A nanobody against a RepL domain-containing plasmid replication protein

The target is a plasmid replication protein containing a RepL domain, possibly shown only in part: MDKRVRTLCEKIHGKKRFEVIEFLALNADENGFVFISIEELSKRLNTSKPTIINTFKFLEEKSLLEKFKNGLYKLK

The starting binder is a nanobody, numbered sequentially rather than by an antibody scheme: QLQLVESGGGLVQAGGSLRLSCTASGSTYIMGWFRQGPGKEREFVAVIEAGDGSKYYVDSVKGRFTISRDNAKNTLYLQMNSLKSEDTAVYYCAAKGPGQFGTYYWGKGTRVTVSS

Structure prediction before any mutation:
């Protein structure tokens, strides 16, 4: 990723929120499924559970993420 | 290299029932069923947690489909009742193998065709 694109995304969303979004985008499978729990993602990214939860709600409100349960999501 | 083998698919009339099975070649944490209808994206159907046995279903199958697991046989089941034409799909078993984040193993699928 271009350094300027990363810097802008981090300034727009905050560094930790952008890291969550980036993880989802890079780790969704070919069908858009992401198989990770809030706890696993918190440990993976060293990011608080509330930050991850709020980021997921933000994406769901924009219809960019579908939640089936904690641990199973689909990027739209 | 976790291997998953589905069985139990077939042709059934609307309102009918089928039971799908999936046998895993090794230890699994989370197992689930997904499906892909003609010309559609693969979609979530049901999942069962390895720990507490919690079950989750997509809204369109709640009350009609039941996921279960026989831990002694390392086998996942999907009991499908009151089948509808929109349930026509290739059904895939998926499971999370040991030591991996965000990665599931997929079976080859079993075809279910619901005729009117």
């Amino acid at each position: 990723m271009d350094k300027r694109v990363r810097t802008l995304c981090e300034k727009i969303h905050g560094k930790k929120r952008f890291e969550v979004i980036e993880f989802l985008a890079l780790n969704a499978d070919e069908n858009g499924f992401v198989f990770i729990s809030i706890e696993e993602l918190s440990k993976r990214l060293n990011t608080s559970k509330p930050t991850i939860i709020n980021t997921f709600k933000f994406l769901e409100e924009k219809s960019l993420l579908e939640k089936f349960k904690n641990g199973l999501y689909k990027l739209k | 290299q976790l291997q998953l083998v589905e069985s139990g698919g077939g042709l059934v009339q609307a309102g009918g029932s089928l039971r799908l099975s999936c046998t895993a070649s090794g230890s699994t944490y989370i197992m689930g069923w997904f499906r892909q209808g003609p010309g559609k994206e693969r979609e979530f159907v049901a999942v069962i947690e390895a720990g507490d046995g919690s079950k989750y279903y997509v809204d369109s199958v709640k009350g009609r489909f039941t996921i279960s697991r026989d831990n002694a046989k390392n086998t996942l089941y999907l009991q499908m009742n009151s089948l509808k034409s929109e349930d026509t799909a290739v059904y895939y078993c998926a499971a999370k193998g040991p030591g991996q984040f965000g990665t599931y193993y997929w079976g080859k699928g079993t075809r279910v065709t619901v005729s009117s």

The site spans target strands bearing the nonpolar Phe33, Val34, Phe35, Phe68 and Leu72, along with Lys69 and Lys74. Neighbouring target helices and loops add Phe23, Asn27, Asp29, Ile36, Glu40 and Arg44. Every statement about binding here comes from prediction, and the structures too are computed rather than measured. Each candidate carries one or more swaps in the template, the best binder so far.

The first candidate, p.Tyr104Ile, replaces a ring lying against target Phe35. The predicted verdict is stabilizing for binding, and it becomes the template. Isoleucine meets target Phe33, Val34 and Phe35, while binder Ile30 and Lys96 reach target Phe35 and binder Trp106 reaches target Asp29. The more compact shape probably lets the surfaces settle together.

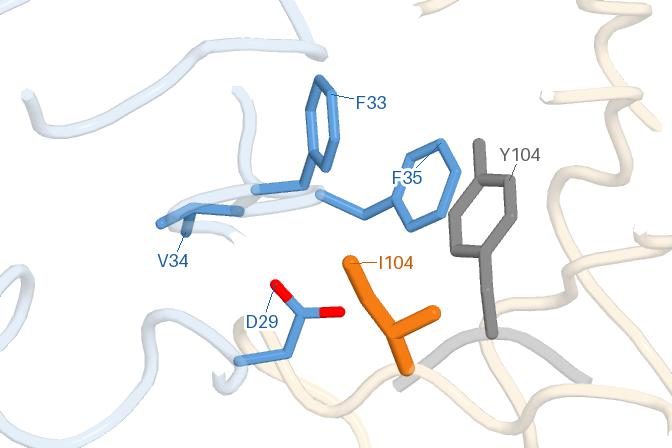
The p.Tyr104Ile swap, with the old side chain gray, the new one orange, and target Asp29, Phe33, Val34 and Phe35 blue. Here and below, any dashes link polar atoms that lie close in one sampled model; a bond that most other predictions lack is treated as absent in the text.

In p.Lys96Ala, the outgoing lysine forms a salt bridge with target Glu40, touches target Phe35 and hydrogen-bonds to its backbone. The computed result is parity with the template, which is kept. Alanine retains only the packing, so the polar bonds seem dispensable in this setting.

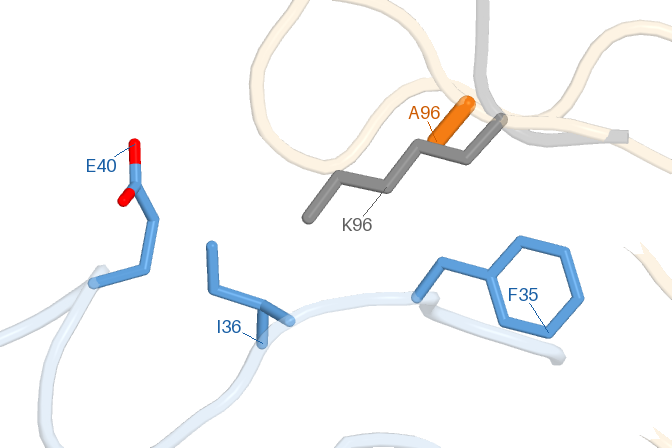
The p.Lys96Ala swap beside target Phe35, Ile36 and Glu40.

The swap p.Phe101His alters a ring resting on target Ile36, Glu40 and Arg44. This candidate is predicted to bind about as tightly as the template and is set aside. Histidine only grazes target Asn27 and Arg44, and the contacts do not explain why this costs so little.

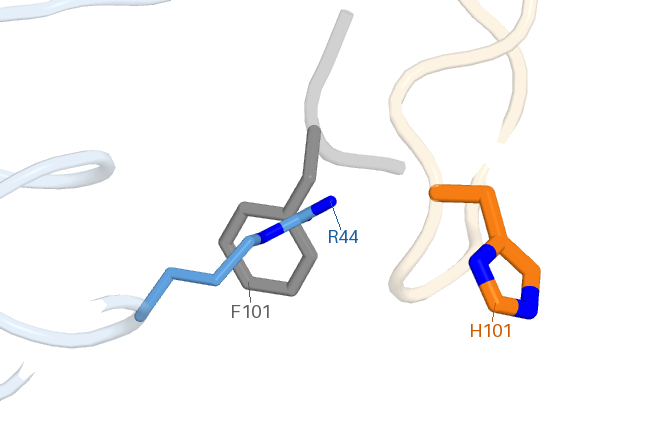
The p.Phe101His swap near target Arg44, with the old binder laid onto the new pose.

With p.Phe101Ile, the same ring gives way to an aliphatic chain. Affinity is estimated to be higher than the template's, and the swap is adopted. Isoleucine keeps target Ile36 and Arg44 and trades target Glu40 for Phe23, plausibly a better neighbour for a hydrocarbon. Binder Lys96 loses its hydrogen bond to the target backbone.

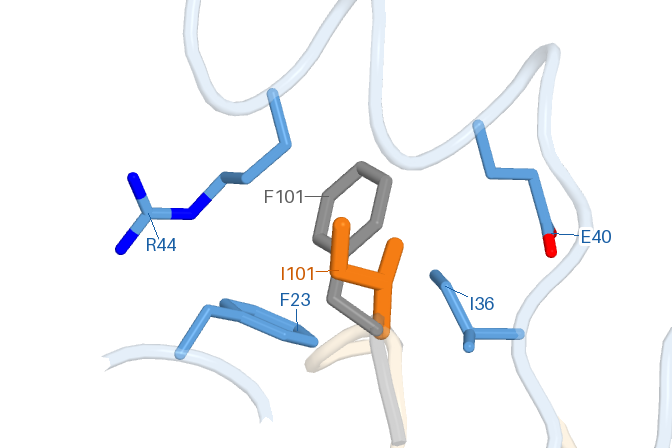
The p.Phe101Ile swap among target Phe23, Ile36, Glu40 and Arg44.

Next, p.Lys96Met replaces the lysine that still contacts target Phe35 and Glu40. Predicted affinity is diminished, so lysine stays. Methionine touches target Phe35 without the salt bridge, while binder Phe34 loses target Phe35 and binder Ile104 loses target Val34. Since alanine is tolerated on the earlier template, disturbed packing may matter more than lost charge.

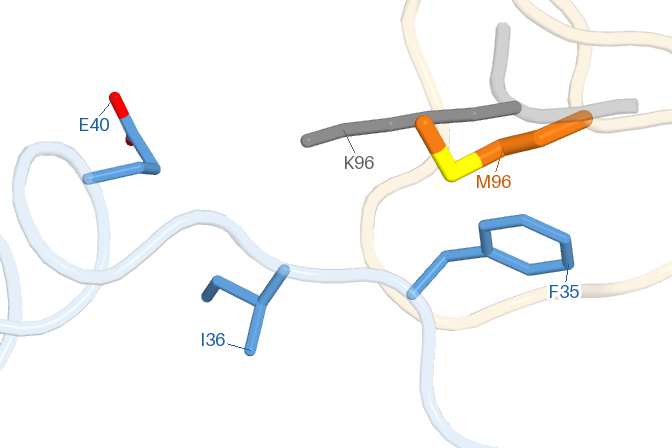
The p.Lys96Met swap beside target Phe35, Ile36 and Glu40.

The candidate p.Glu49Thr removes a glutamate that lies along target Lys69 and pairs with its charge. The change is modelled as destabilizing for binding and is dropped. Threonine scarcely reaches that lysine, and the missing salt bridge is the likely cause.

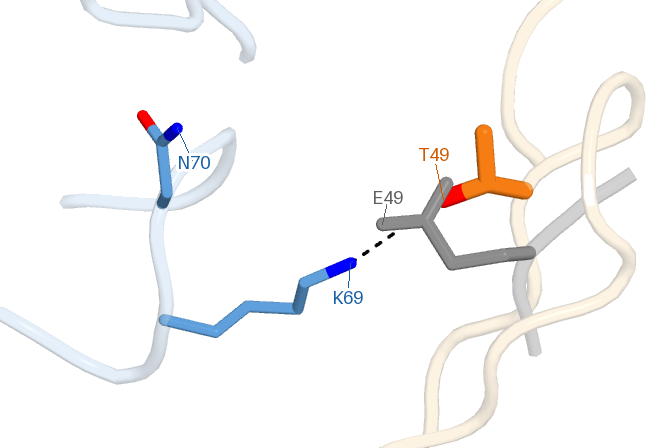
The p.Glu49Thr swap near target Lys69 and Asn70.

In p.Ile30Phe, a side chain touching target Phe35 becomes aromatic. The computed result is a loss relative to the template. The ring keeps that contact, but binder Ile104 parts from target Phe33 and Val34, suggesting that bulk here unsettles nearby packing.

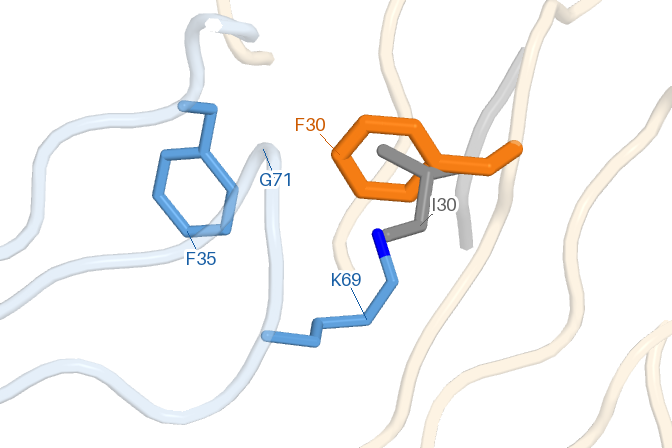
The p.Ile30Phe swap with target Phe35, Lys69 and Gly71.

The swap p.Ala94Glu replaces a methyl group that just brushes target Phe35. This candidate is expected to bind far less tightly than the template. No reliable bound arrangement emerges, so its contacts are unknown, but there may be little room for a longer, charged chain.

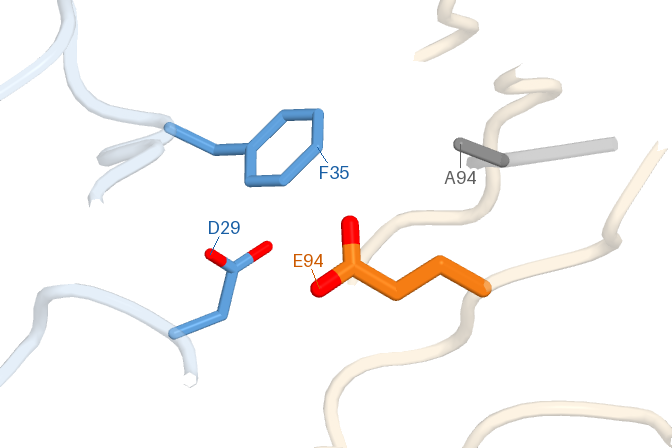
The p.Ala94Glu swap with target Asp29 and Phe35.

With p.Ala94Leu, the same lightly touching alanine becomes a larger hydrocarbon. Affinity is estimated to be far lower than the template's. Leucine rests on target Phe35, but binder Phe34 loses that ring, binder Lys96 its salt bridge, and binder Trp106 its contact with target Asp29. Both replacements point to size as the probable obstacle.

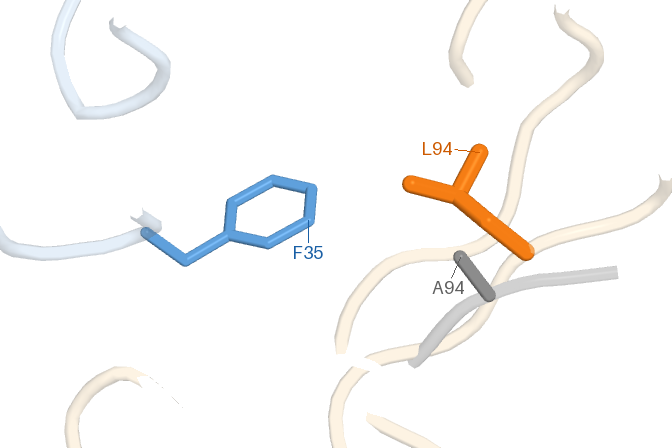
The p.Ala94Leu swap beside target Phe35.

The candidate p.Ile30Gln + p.Ile104Leu changes two residues touching target Phe35, the second also meeting target Phe33 and Val34. Predicted affinity is diminished, and the template stands. Both new residues contact only target Phe35. Narrower packing at binder position 104 may be responsible, though this pair cannot separate the effects.

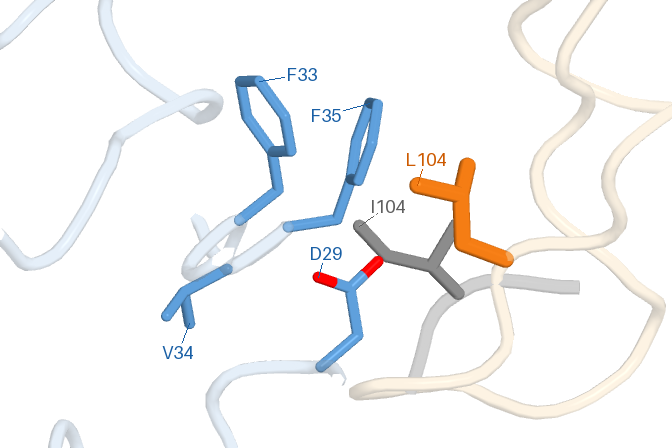
The p.Ile104Leu swap with target Asp29, Phe33, Val34 and Phe35.

In p.Glu49Tyr + p.Ala95Tyr, rings replace the salt-bridge partner of target Lys69 and an alanine at the edge of target Phe35. The predicted verdict is strongly destabilizing for binding. The binder cannot be placed with confidence, and lost charge, added bulk or both could be the cause.

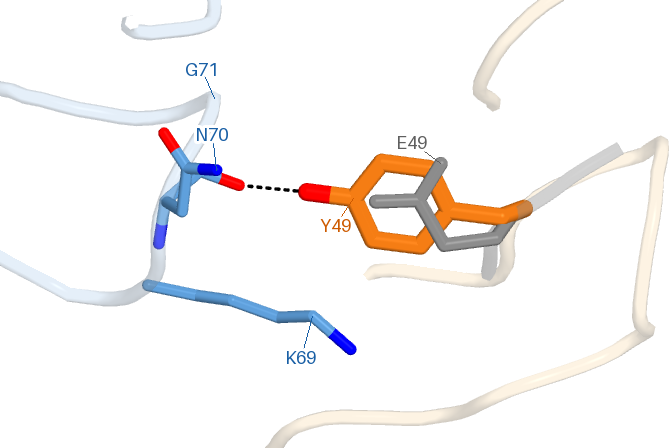
The p.Glu49Tyr swap with target Lys69, Asn70 and Gly71.

The swap p.Gly102Ile adds a side chain where glycine skims target Phe23, Asn27, Val34, Phe35 and Ile36. The computed result is parity, and glycine stays. Isoleucine meets target Asn27, and binder Gln100 gains a backbone hydrogen bond to target Arg44. However, binder Lys96 loses its salt bridge and binder Ile101 leaves target Ile36 and Arg44, so gains and losses seem to cancel.

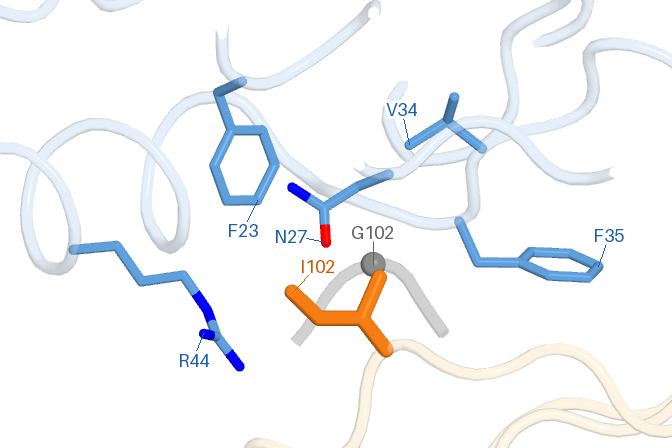
The p.Gly102Ile swap among target Phe23, Asn27, Val34, Phe35 and Arg44.

With p.Lys96Asp, the residue contacting target Phe35 and Glu40 reverses its charge. This candidate is predicted to bind less tightly than the template. Aspartate forms no salt bridge and hardly meets the ring. Unlike alanine, it may also repel target Glu40.

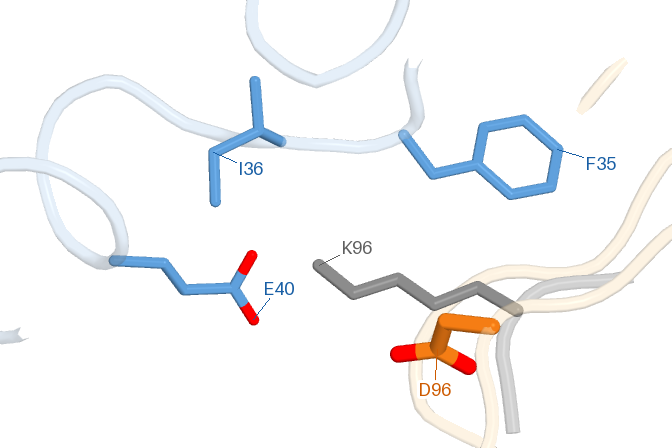
The p.Lys96Asp swap beside target Phe35, Ile36 and Glu40.

On its own, p.Ile104Leu replaces the isoleucine spanning target Phe33, Val34 and Phe35. Affinity is estimated to be lower than the template's. Leucine keeps only target Phe35, binder Phe34 loses target Phe35 and Leu72, and binder Lys96 loses its salt bridge. Because leucine and isoleucine are isomers, shape is the likely cause, and this swap could account for the earlier paired loss.

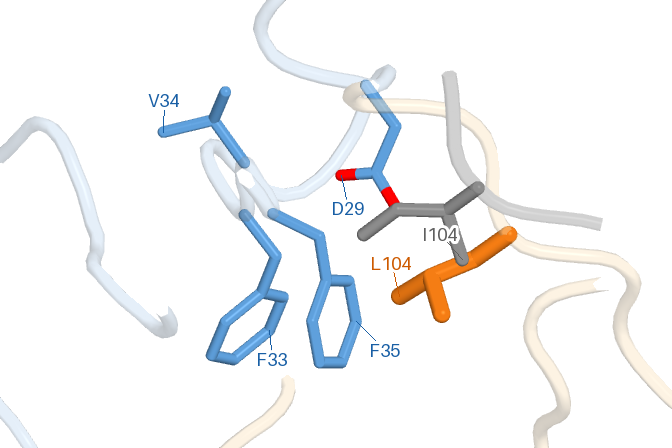
The p.Ile104Leu swap near target Asp29, Phe33, Val34 and Phe35.

The candidate p.Ile30Tyr + p.Ala95Tyr changes one residue resting on target Phe35 and another just brushing it. Predicted affinity is diminished, and neither swap is kept. The tyrosines find no lasting target contact, and binder Ile104 loses target Val34. One or both rings may be too large for the space.

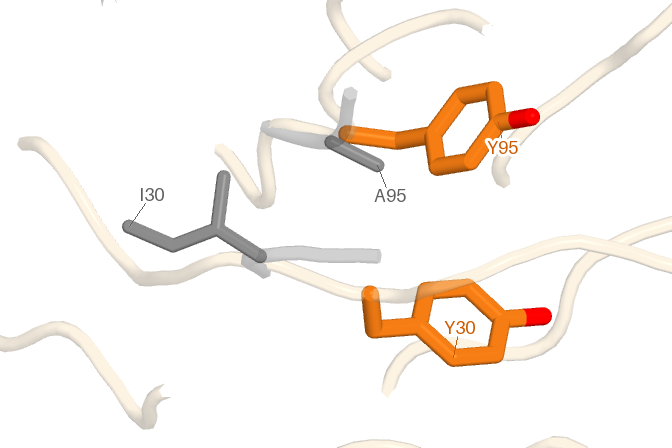
The p.Ile30Tyr + p.Ala95Tyr swaps, with the old binder laid onto the new pose and no target residue close enough to draw.

In p.Ile30Asp, an acid replaces the isoleucine against target Phe35. The change is modelled as stabilizing for binding, giving a new template. Aspartate keeps that contact and adds a salt bridge to target Lys69. The charge pair apparently outweighs binder Phe34 losing touch with target Phe35.

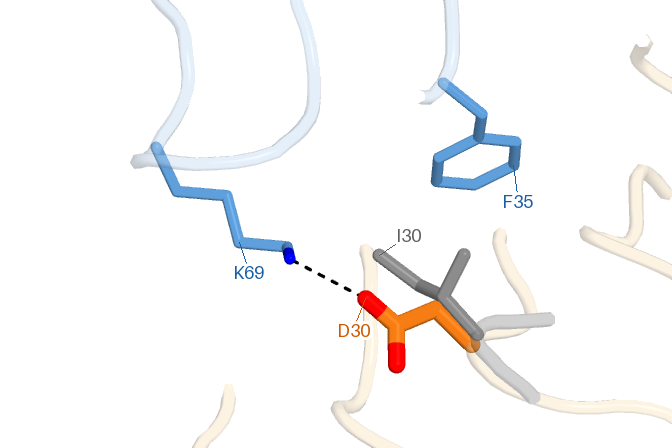
The p.Ile30Asp swap with target Phe35 and Lys69.

The swap p.Asp30Asn turns this partner of target Phe35 and Lys69 into an amide. The computed result is a large loss relative to the template. Asparagine lacks the salt bridge and only grazes the ring, while binder Val47 leaves target Leu72. With size nearly unchanged, charge is the likely source of aspartate's advantage.

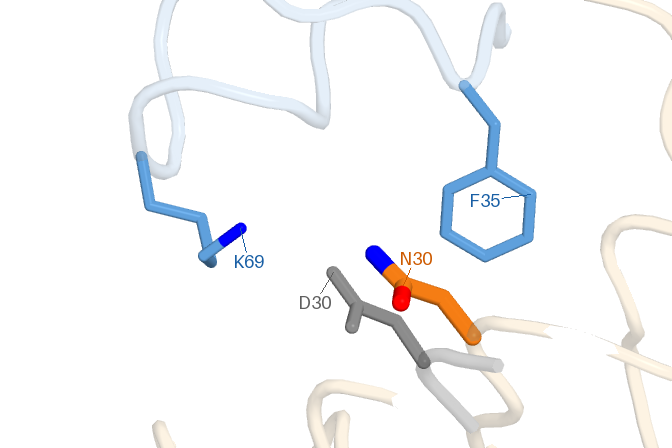
The p.Asp30Asn swap with target Phe35 and Lys69.

The candidate p.Asp52Ser + p.Ile104Pro replaces an aspartate with no persistent target contact and the isoleucine on target Phe33, Val34 and Phe35. It is predicted to bind more tightly than the template, and both swaps are adopted. Serine likewise finds no steady partner, while proline meets target Asp29, Phe33 and Phe35. Binder Thr103 now touches target Asp29 and hydrogen-bonds to the backbone of target Asn27, although binder Val47 and Ile101 lose target Phe35 and Ile36, respectively. Proline may shape the loop favorably, but neither swap is tested alone.

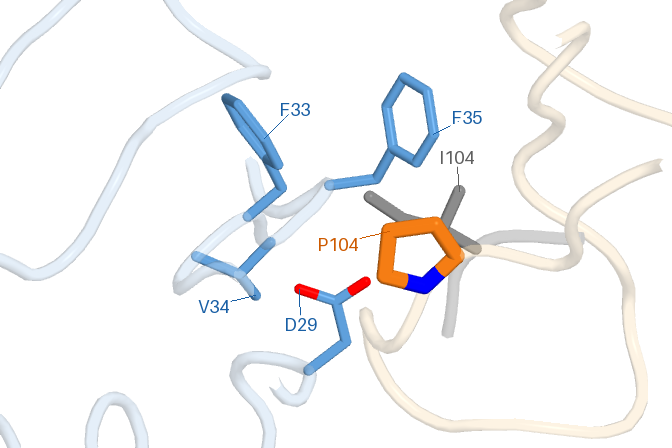
The p.Ile104Pro swap with target Asp29, Phe33, Val34 and Phe35.

The best design overall, predicted to bind far better than the starting nanobody and modelled with a confident interface, carries p.Ile30Asp + p.Asp52Ser + p.Phe101Ile + p.Tyr104Pro: QLQLVESGGGLVQAGGSLRLSCTASGSTYDMGWFRQGPGKEREFVAVIEAGSGSKYYVDSVKGRFTISRDNAKNTLYLQMNSLKSEDTAVYYCAAKGPGQIGTPYWGKGTRVTVSS

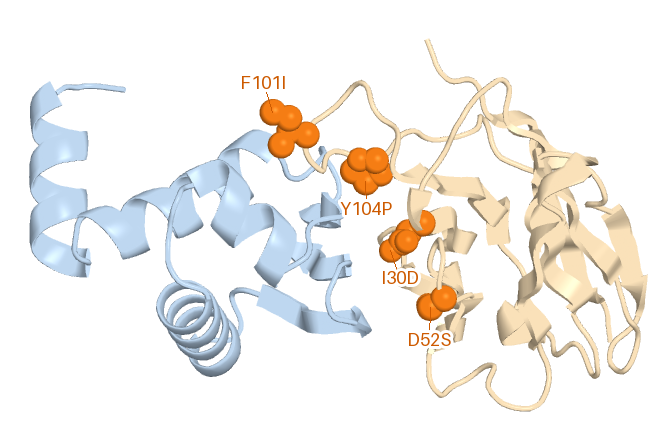
The final complex, with the target pale blue, the binder pale orange and side chains that differ from the start as orange spheres.

The predictions favor close packing around target Phe33 and Phe35. Binder position 104 suits a compact residue reaching both rings, either isoleucine or, alongside binder Ser52, proline. Binder position 101 favors isoleucine against target Phe23 and Arg44. Binder Phe34, Phe44, Val47 and Trp106 supply further packing, though no swap tests them.

Around this patch, the predictions favor complementary charge, above all acids at binder positions 30 and 49 facing target Lys69. Binder Glu41, also untested, pairs with target Lys74, and binder Lys96 pairs with target Glu40, although alanine is tolerated there. The binder changes they disfavor are leucine at 104, methionine or aspartate at 96, an aromatic ring at 30, loss of either acid beside target Lys69, and larger side chains in place of Ala94.